# Editing an antibody Fv against a Rubrobacteraceae ABM domain protein

The target is an ABM domain-containing protein from a Rubrobacteraceae bacterium.

Target sequence: MFARVTQLDVRPERLHEGHREIEEHVIPALRMQVGYSGGLLLANPGGGKMLAVSLWEDEQKMHATDEASHWFRVFGADVTEGTVTDVENYEVYQARLTHPEP

Starting Fv (heavy chain H:, light chain L:, each numbered sequentially; target residues take no prefix): VH: EVQLVESGGGLVQPGGSLRLSCAASGFTSSRDSANWVRQAPGKGLEWVSYISANGRDTYYADSVKGRFTISRDNAKNSLYLQMNSLRAEDTAVYYCARSNFSFSDGGLTDLIVYWGQGTLVTVSS VL: DIVMTQSPLSLPVTPGEPASISCRSSQSLDGGTVVNFLDWYLQKPGQSPQLLIYLVSNRASGVPDRFSGSGSGTDFTLKISRVEAEDVGVYYCMQSLPKYTFGQGTRLEIK

In silico complex, binder last:
Amino acid sequence: MFARVTQLDVRPERLHEGHREIEEHVIPALRMQVGYSGGLLLANPGGGKMLAVSLWEDEQKMHATDEASHWFRVFGADVTEGTVTDVENYEVYQARLTHPEP
Amino acid sequence: EVQLVESGGGLVQPGGSLRLSCAASGFTSSRDSANWVRQAPGKGLEWVSYISANGRDTYYADSVKGRFTISRDNAKNSLYLQMNSLRAEDTAVYYCARSNFSFSDGGLTDLIVYWGQGTLVTVSS
Amino acid sequence: DIVMTQSPLSLPVTPGEPASISCRSSQSLDGGTVVNFLDWYLQKPGQSPQLLIYLVSNRASGVPDRFSGSGSGTDFTLKISRVEAEDVGVYYCMQSLPKYTFGQGTRLEIK
């Protein structure tokens, strides 16, 4: 499993609205992509930085979306009044969530 | 009604400079990205430059990179193109164009929807 | 850079007859997604361009249903089921993955 990690500098006061716009418009489109396996949207406690993590079945499926992901990044920067500062790819060594629901 | 009006075109010698302006009305506009697209006389459309709605992301065609600068003033609802080191091949009608994000099942694009009437730039020795 | 190639460049048509315009890209326009980043524009004589079709097959608001688009990957087609006099102009395909690139245009004329 592979991850594309996008780092944004954001205006902290835009974080809540930016998250809502991303949830409404970006996440539904991401779920349709071939090989999309989930994601995380992280913000530091000060709210001035976000990490958008998309997870992919394999490296090939992740890289097939390199060009199309441009529009997701531009949209994310726009709604947060921010700037994309880095995009980096990772192999996922381990992922565990420990809050099971009945 | 949405309107885009370009201005600042004219006759200029090679190596000269011009600044194009585009005034928008009928938009709430804070979420619209913008473009300049040009058309040489009797020729096809050529994309020139893009600027995001917040003004922080800019892109240029290779043919103008380093010579042209796109900018915007959202308080005035205005778009600008600073053109330096002009060449004869820059002779064209320059269109201001506004985009908005189009969301579909499985995709997101920044779709060019609204166009101005254009302003003519003539670069002639 | 992605190159967009249109065929034919000139298309004389008798009113009431169908028309077909081909657009080919130098690389796939799906970008690894289930959509293809290909739009169509019409520029009528003396006018600015106007959006006709987006994401291959979606008609823009106010576009008559005699216009349709199809294709995927590198090959795309715009069809007009019955050409009318107001359809005269230059048709451009454009890719948006992610920089914008227009085809060279197809001039549709009434013969």

Every structure and binding effect described here is computed, not measured.

## H:N54E and H:T109G

The predicted effect of H:N54E with H:T109G is to reduce binding sharply from the starting design. In CDR-H2, H:N54 originally hydrogen-bonds with A77, D78 and G82, while H:T109 in CDR-H3 grazes W71. The mutant cannot be placed reliably, so repulsion between the new glutamate and D78 or E81 is only a conjecture.

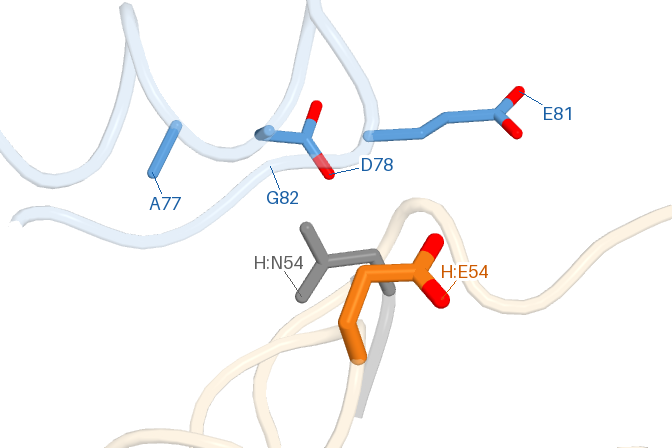
H:N54E beside A77, D78, E81 and G82, with the old side chain gray, the new one orange and target residues blue. The close-ups each come from a single predicted structure, whose polar contacts are dashed; the description keeps to bonds found in a majority of the models.

## H:N54W and H:F101L

Modelled with the target, the H:N54W, H:F101L mutant seems a weaker binder than the running best. Tryptophan trades the asparagine's hydrogen bonds for contact with E81. In CDR-H3, leucine keeps the phenylalanine's partners, V74 and F75, and adds W71. The lost bonds or the lost aromatic ring could be responsible.

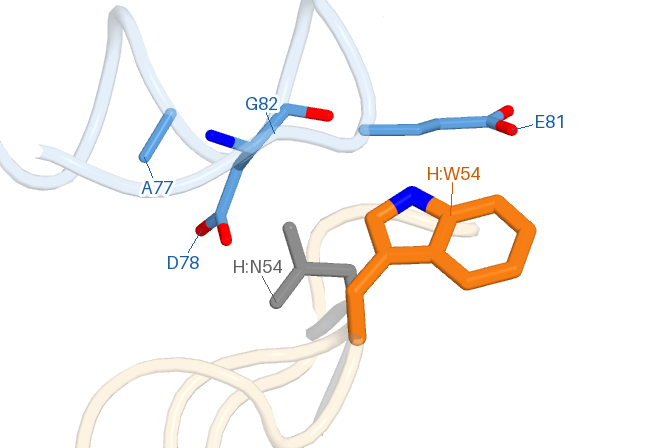
H:N54W beside A77, D78, E81 and G82.

## H:A53Y and H:D105F

The H:A53Y, H:D105F mutant is predicted to bind about as strongly as the running best. H:Y53 makes a backbone hydrogen bond to D78, which alanine only brushed, and H:F105 stays as marginal to M32 as aspartate was. New polar contacts elsewhere, including an H:R31 salt bridge to D78, may offset lost packing around W71.

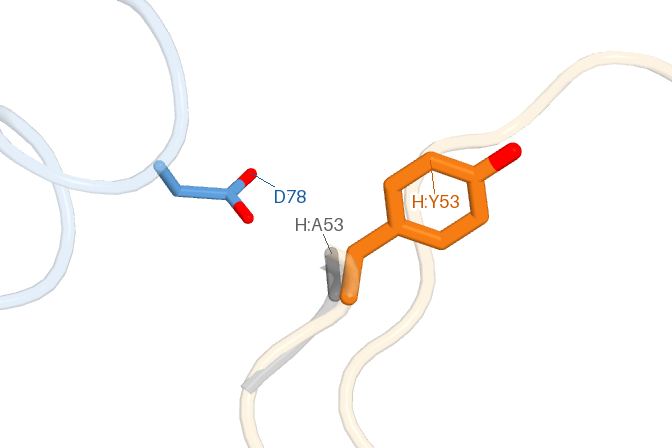
H:A53Y beside D78.

## L:P98N and L:K99L

With L:P98N and L:K99L in CDR-L3, predicted binding is stronger, and this mutant becomes the running best. Proline lay against E67, H70 and W71, whereas asparagine only skims E67. Leucine lightly meets H70 and W71, where lysine had no lasting partner, and L:Q27 gains a hydrogen bond to E67. These modest contacts do not readily explain the gain.

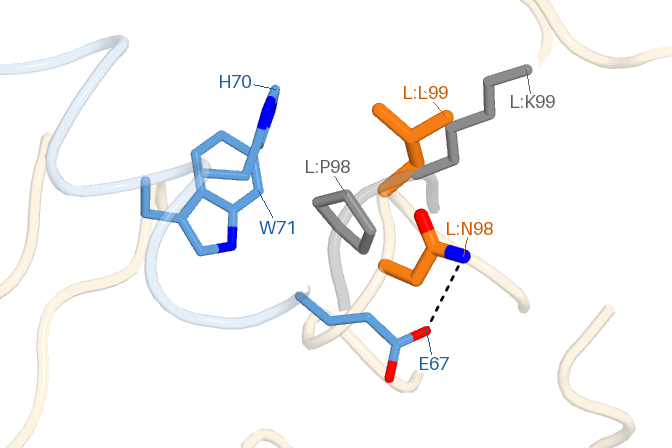
L:P98N and L:K99L beside E67, H70 and W71.

## H:S30Y and L:F37H

The H:S30Y, L:F37H mutant shows reduced binding in the model. Neither serine nor tyrosine at H:30 engages the target. In CDR-L1, L:F37 rested against A68 and W71, but histidine merely grazes W71. The smaller, more polar ring probably covers this nonpolar patch less well.

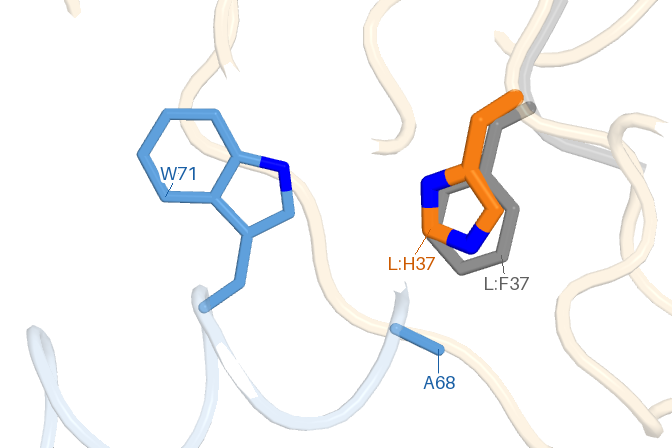
L:F37H beside A68 and W71.

## H:N54S and H:R56K

Together, H:N54S and H:R56K do essentially nothing to predicted binding, and the running best stands. Serine gives up the asparagine's hydrogen bonds, and lysine loses the arginine's bonds to T83 and the E81 backbone. Only glancing contacts remain, which suggests that these bonds are dispensable.

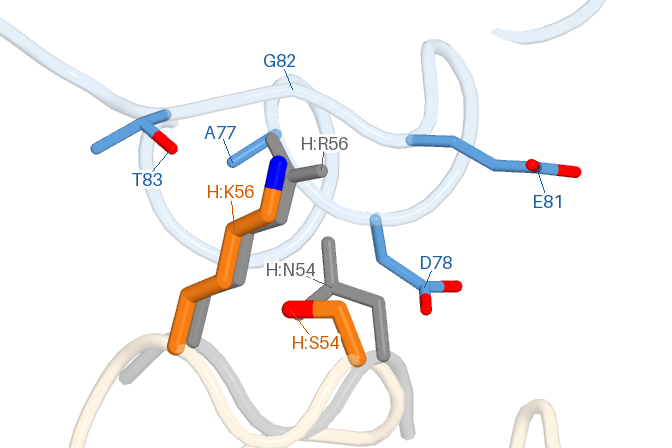
H:N54S and H:R56K beside A77, D78, E81, G82 and T83.

## H:R31Y and L:G32Y

The modelled H:R31Y, L:G32Y mutant appears to be a weaker binder. In CDR-H1, the H:R31 salt bridge to E21 gives way to a hydrogen bond and packing against E21 and V79. In CDR-L1, tyrosine leans on A64 but loses the glycine's backbone bond to it. H:D57 also comes near the like-charged D78. Any of these changes could outweigh the added packing.

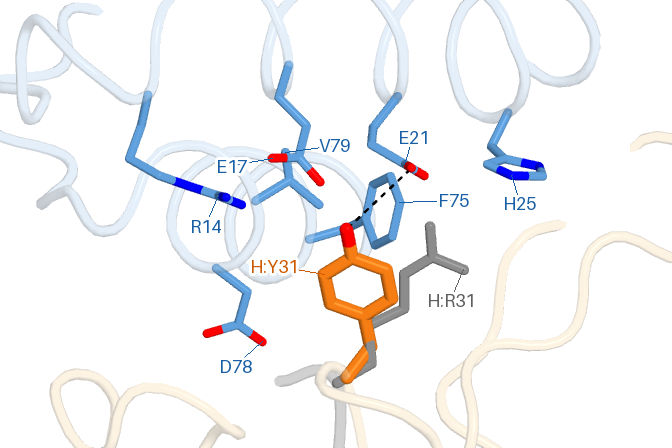
H:R31Y among target residues including E21, D78 and V79.

## H:D110Q and L:G32V

The H:D110Q, L:G32V mutant is expected to bind far less strongly than the running best. H:D110 lay against W71 and L:G32 bonded to the A64 backbone, but the mutant yields no dependable complex to compare. Branched valine may resist a loop shape that glycine allows, though the CDR-H3 edit could equally be the cause.

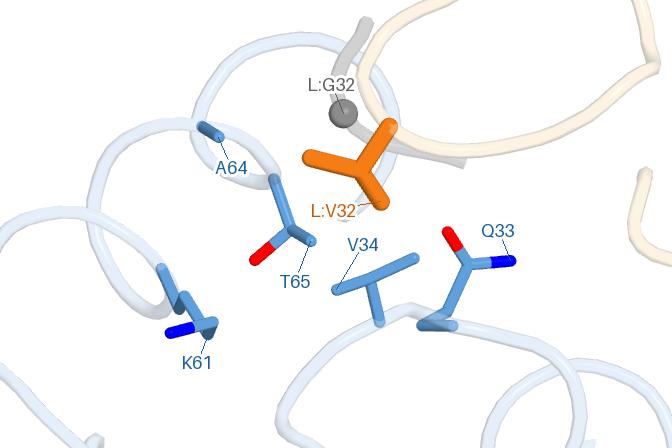
L:G32V among target residues including Q33, V34 and A64.

## H:N54S and H:D105G

With H:N54S and H:D105G in place, computed binding is stronger, and both edits are carried forward. Serine keeps the backbone bond to D78 while dropping those to A77 and G82, and H:R56 settles against E81 and G82. Glycine, like aspartate, scarcely reaches M32. H:N54S brought no gain alongside H:R56K, so removing the aspartate or retaining the arginine may matter here.

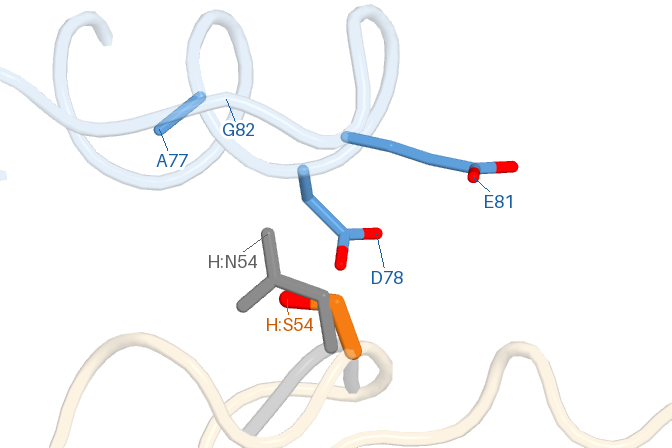
H:N54S beside A77, D78, E81 and G82.

## H:D57S and L:T33S

The H:D57S, L:T33S mutant shows improved predicted binding and becomes the running best. L:S33 keeps the threonine's contact with Q33 and adds a hydrogen bond to the M32 backbone. H:S57 remains peripheral to V74 and A77, but removing a negative charge plausibly eases the approach to D78, which now bonds with H:S52. H:Y59 also gains V74, and H:F101 gains W71.

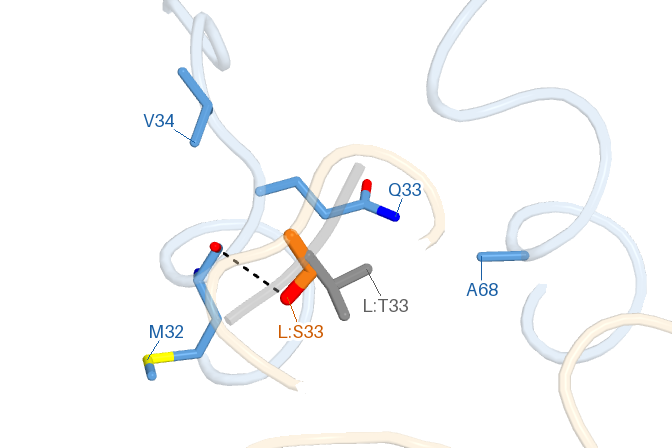
L:T33S beside M32, Q33, V34 and A68.

## H:G107T and H:L108Y

The expected effect of H:G107T with H:L108Y is to reduce binding. Threonine brushes A29, where glycine had no regular contact. Tyrosine meets the same aromatic cluster as leucine, W71, F72 and F75, while L:S33 loses its packing with Q33. The extra bulk in CDR-H3 may shift neighbouring loops without finding substantial new surface.

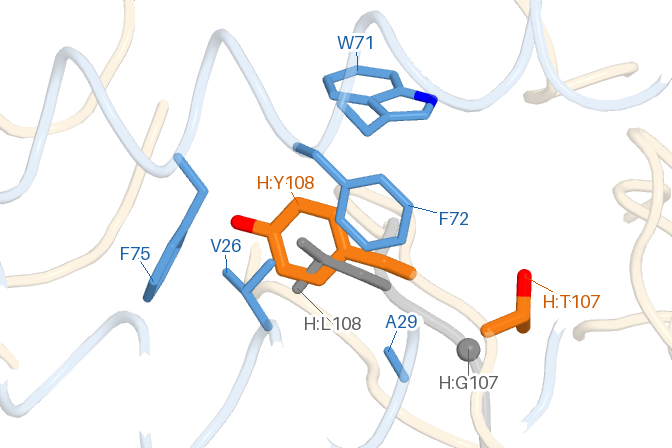
H:G107T and H:L108Y beside V26, A29, W71, F72 and F75.

## L:L99F and L:Y100L

In the modelled complex, the L:L99F, L:Y100L mutant looks like a weaker binder. Phenylalanine preserves the leucine's contact with H70, but L:L100 no longer holds W71 as tyrosine did. Losing that aromatic partner is a likely cost, although the two edits cannot be separated.

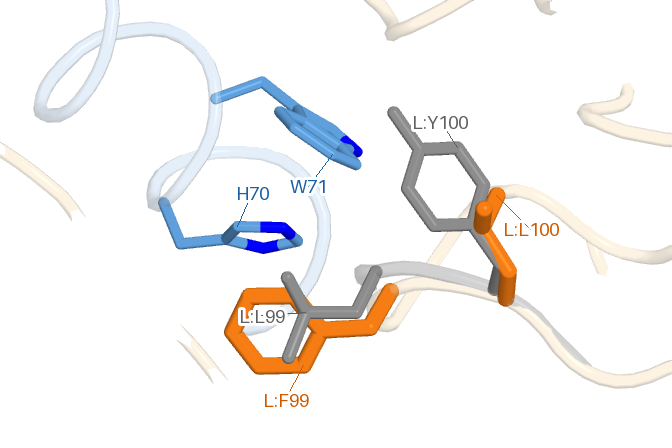
L:L99F and L:Y100L beside H70 and W71.

## L:V34T and L:L97Y

The L:V34T, L:L97Y mutant is predicted to bind much less strongly than the running best. Threonine loses the valine's packing and backbone bond with M32. Tyrosine retains E67 but gives up the leucine's contact with A68 and backbone bond to W71. H:F101 and H:T109 also release W71, suggesting a disturbance that spreads across both chains.

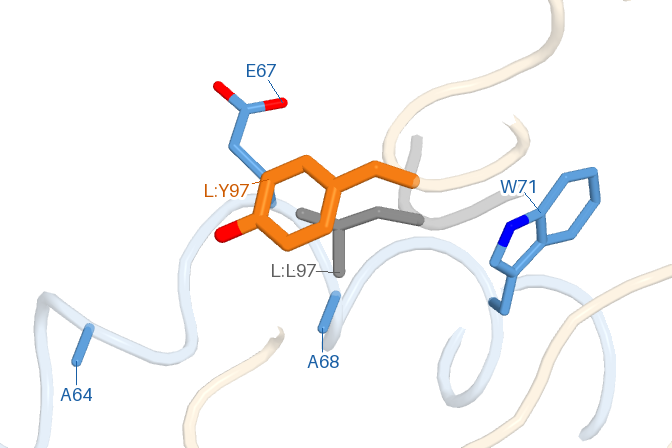
L:L97Y beside A64, E67, A68 and W71.

## H:S54Y and L:S96Y

With H:S54Y and L:S96Y, modelled binding is about the same, and neither edit is kept. Both tyrosines preserve backbone hydrogen bonds, to D78 and W71 respectively, as such bonds need no particular side chain. H:Y54 exchanges the serine's side-chain bond for packing against D78 and V79. Gains in CDR-H2 may balance lost contacts with H70, W71 and V74.

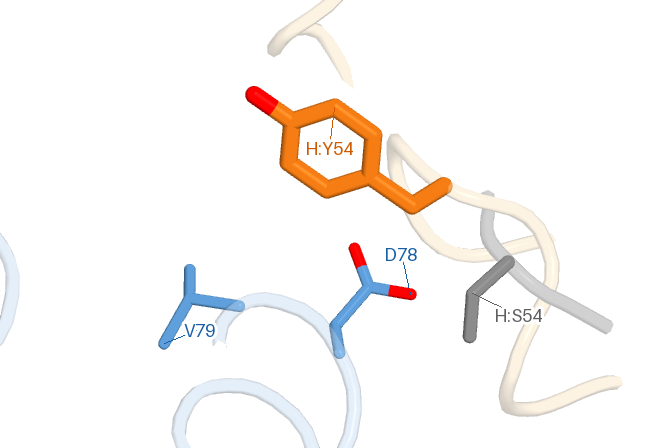
H:S54Y beside D78 and V79.

## H:F101L and L:L97E

The H:F101L, L:L97E mutant shows greatly reduced binding in the prediction. H:L101 keeps F75 but loses W71 and V74, and H:L108 slips off F75. Glutamate retains the contacts of L:L97, yet places a negative charge against E67. Repulsion and a thinner hydrophobic core probably both contribute.

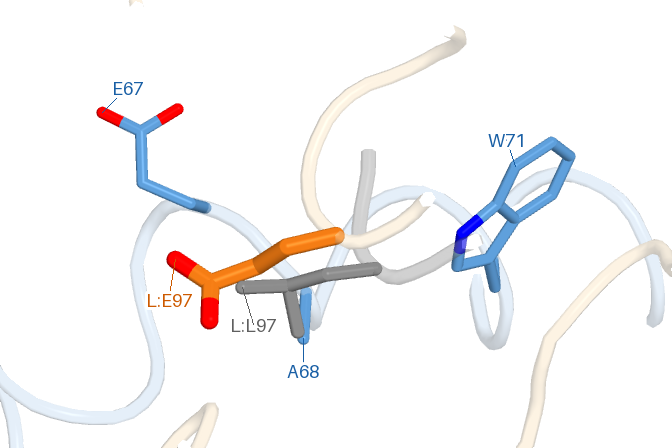
L:L97E beside E67, A68 and W71.

## H:R56K and H:N100R

The computed effect of H:R56K with H:N100R is to improve binding, making this mutant the running best. Lysine keeps the arginine's contacts with E81, including the bond to its backbone, and also lies along G82 and T83. Neither residue at H:100 has a steady partner, though added positive charge may suit this acidic target. H:R56K gave no gain in its earlier pairing, so the credit remains uncertain.

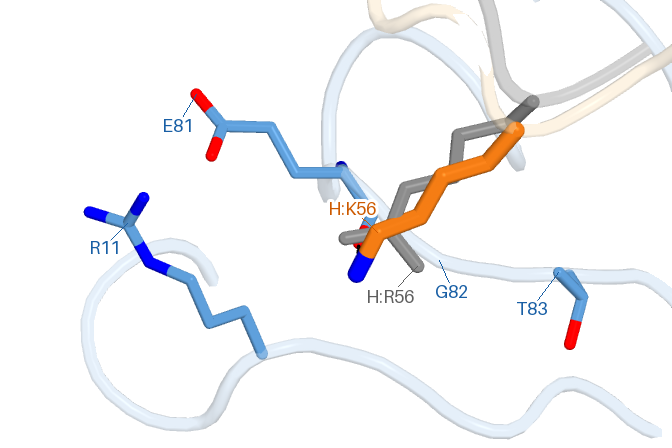
H:R56K beside R11, E81, G82 and T83.

## H:S57R and H:Y59R

Modelled with the target, the H:S57R, H:Y59R mutant seems a far weaker binder. H:R57 reaches V74, where serine only skimmed A77, but H:R59 abandons the tyrosine's contacts with H70 and V74. H:Y50 and H:S54 lose contacts too. Positive charge appears a poor substitute for a ring on this stretch of helix.

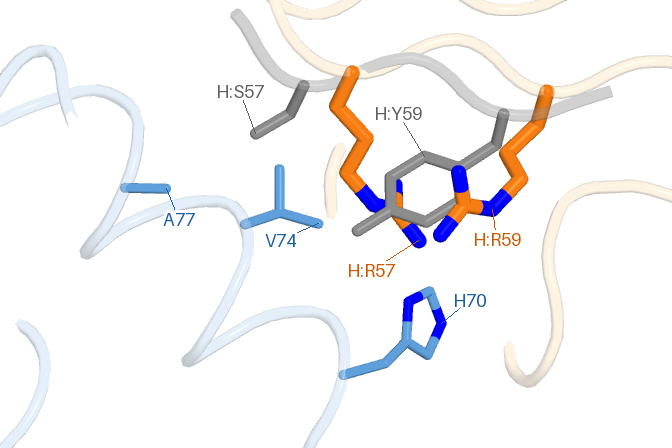
H:S57R and H:Y59R beside H70, V74 and A77.

## H:G106R and L:L99F

The H:G106R, L:L99F mutant is expected to bind less strongly than the running best. Arginine rests against M32, which glycine only brushed, and phenylalanine adds W71 to the leucine's contact with H70. Meanwhile H:Y59 loses H70, H:K56 loses T83, and L:N98 loses a hydrogen bond to E67. The larger side chains may displace their neighbours.

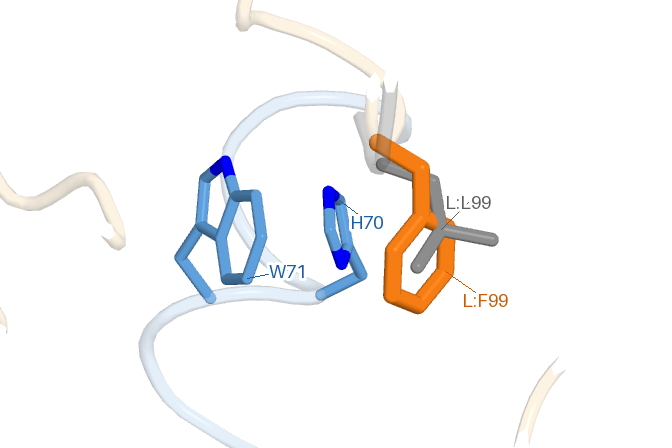
L:L99F beside H70 and W71.

## The resulting design

The best design overall carries H:N54S, H:R56K, H:D57S, H:N100R, H:D105G, L:T33S, L:P98N and L:K99L. It is predicted to bind far better than the start, with a confidently modelled interface.

Final sequence: VH: EVQLVESGGGLVQPGGSLRLSCAASGFTSSRDSANWVRQAPGKGLEWVSYISASGKSTYYADSVKGRFTISRDNAKNSLYLQMNSLRAEDTAVYYCARSRFSFSGGGLTDLIVYWGQGTLVTVSS VL: DIVMTQSPLSLPVTPGEPASISCRSSQSLDGGSVVNFLDWYLQKPGQSPQLLIYLVSNRASGVPDRFSGSGSGTDFTLKISRVEAEDVGVYYCMQSLNLYTFGQGTRLEIK

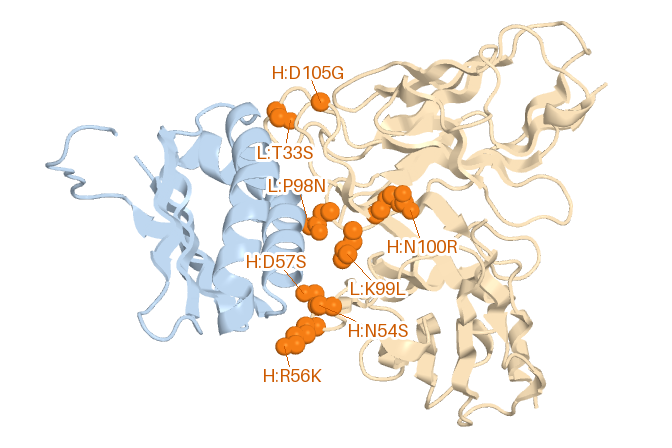
The whole final complex, with the target pale blue, the binder pale orange and side chains that differ from the start as orange spheres.

## What the target wants

The predictions favor a hydrophobic, largely aromatic cover for the target helix bearing H70, W71, F72, V74 and F75. Rings at H:50, H:59, H:101, H:103 and L:100 supply it, with leucines at H:108, L:97 and L:99. W71 is the centre, and also hydrogen-bonds with H:T109 and the CDR-L3 backbone.

At the edges, the models favor neutral or positive partners for the acidic residues: serine at H:54 for D78 (tyrosine is also tolerated), lysine or arginine at H:56 for E81, and asparagine at L:98 for E67. Glycine at L:32 and serine at L:33 suit the close approach to M32, Q33, V34 and A64.

Because edits came in pairs, individual attributions remain inferences. The predictions nevertheless argue against placing acids beside E67 or D78, removing rings from H:59, H:101, L:37 or L:100, replacing L:G32 or L:L97, and enlarging H:106 to H:108 or L:99.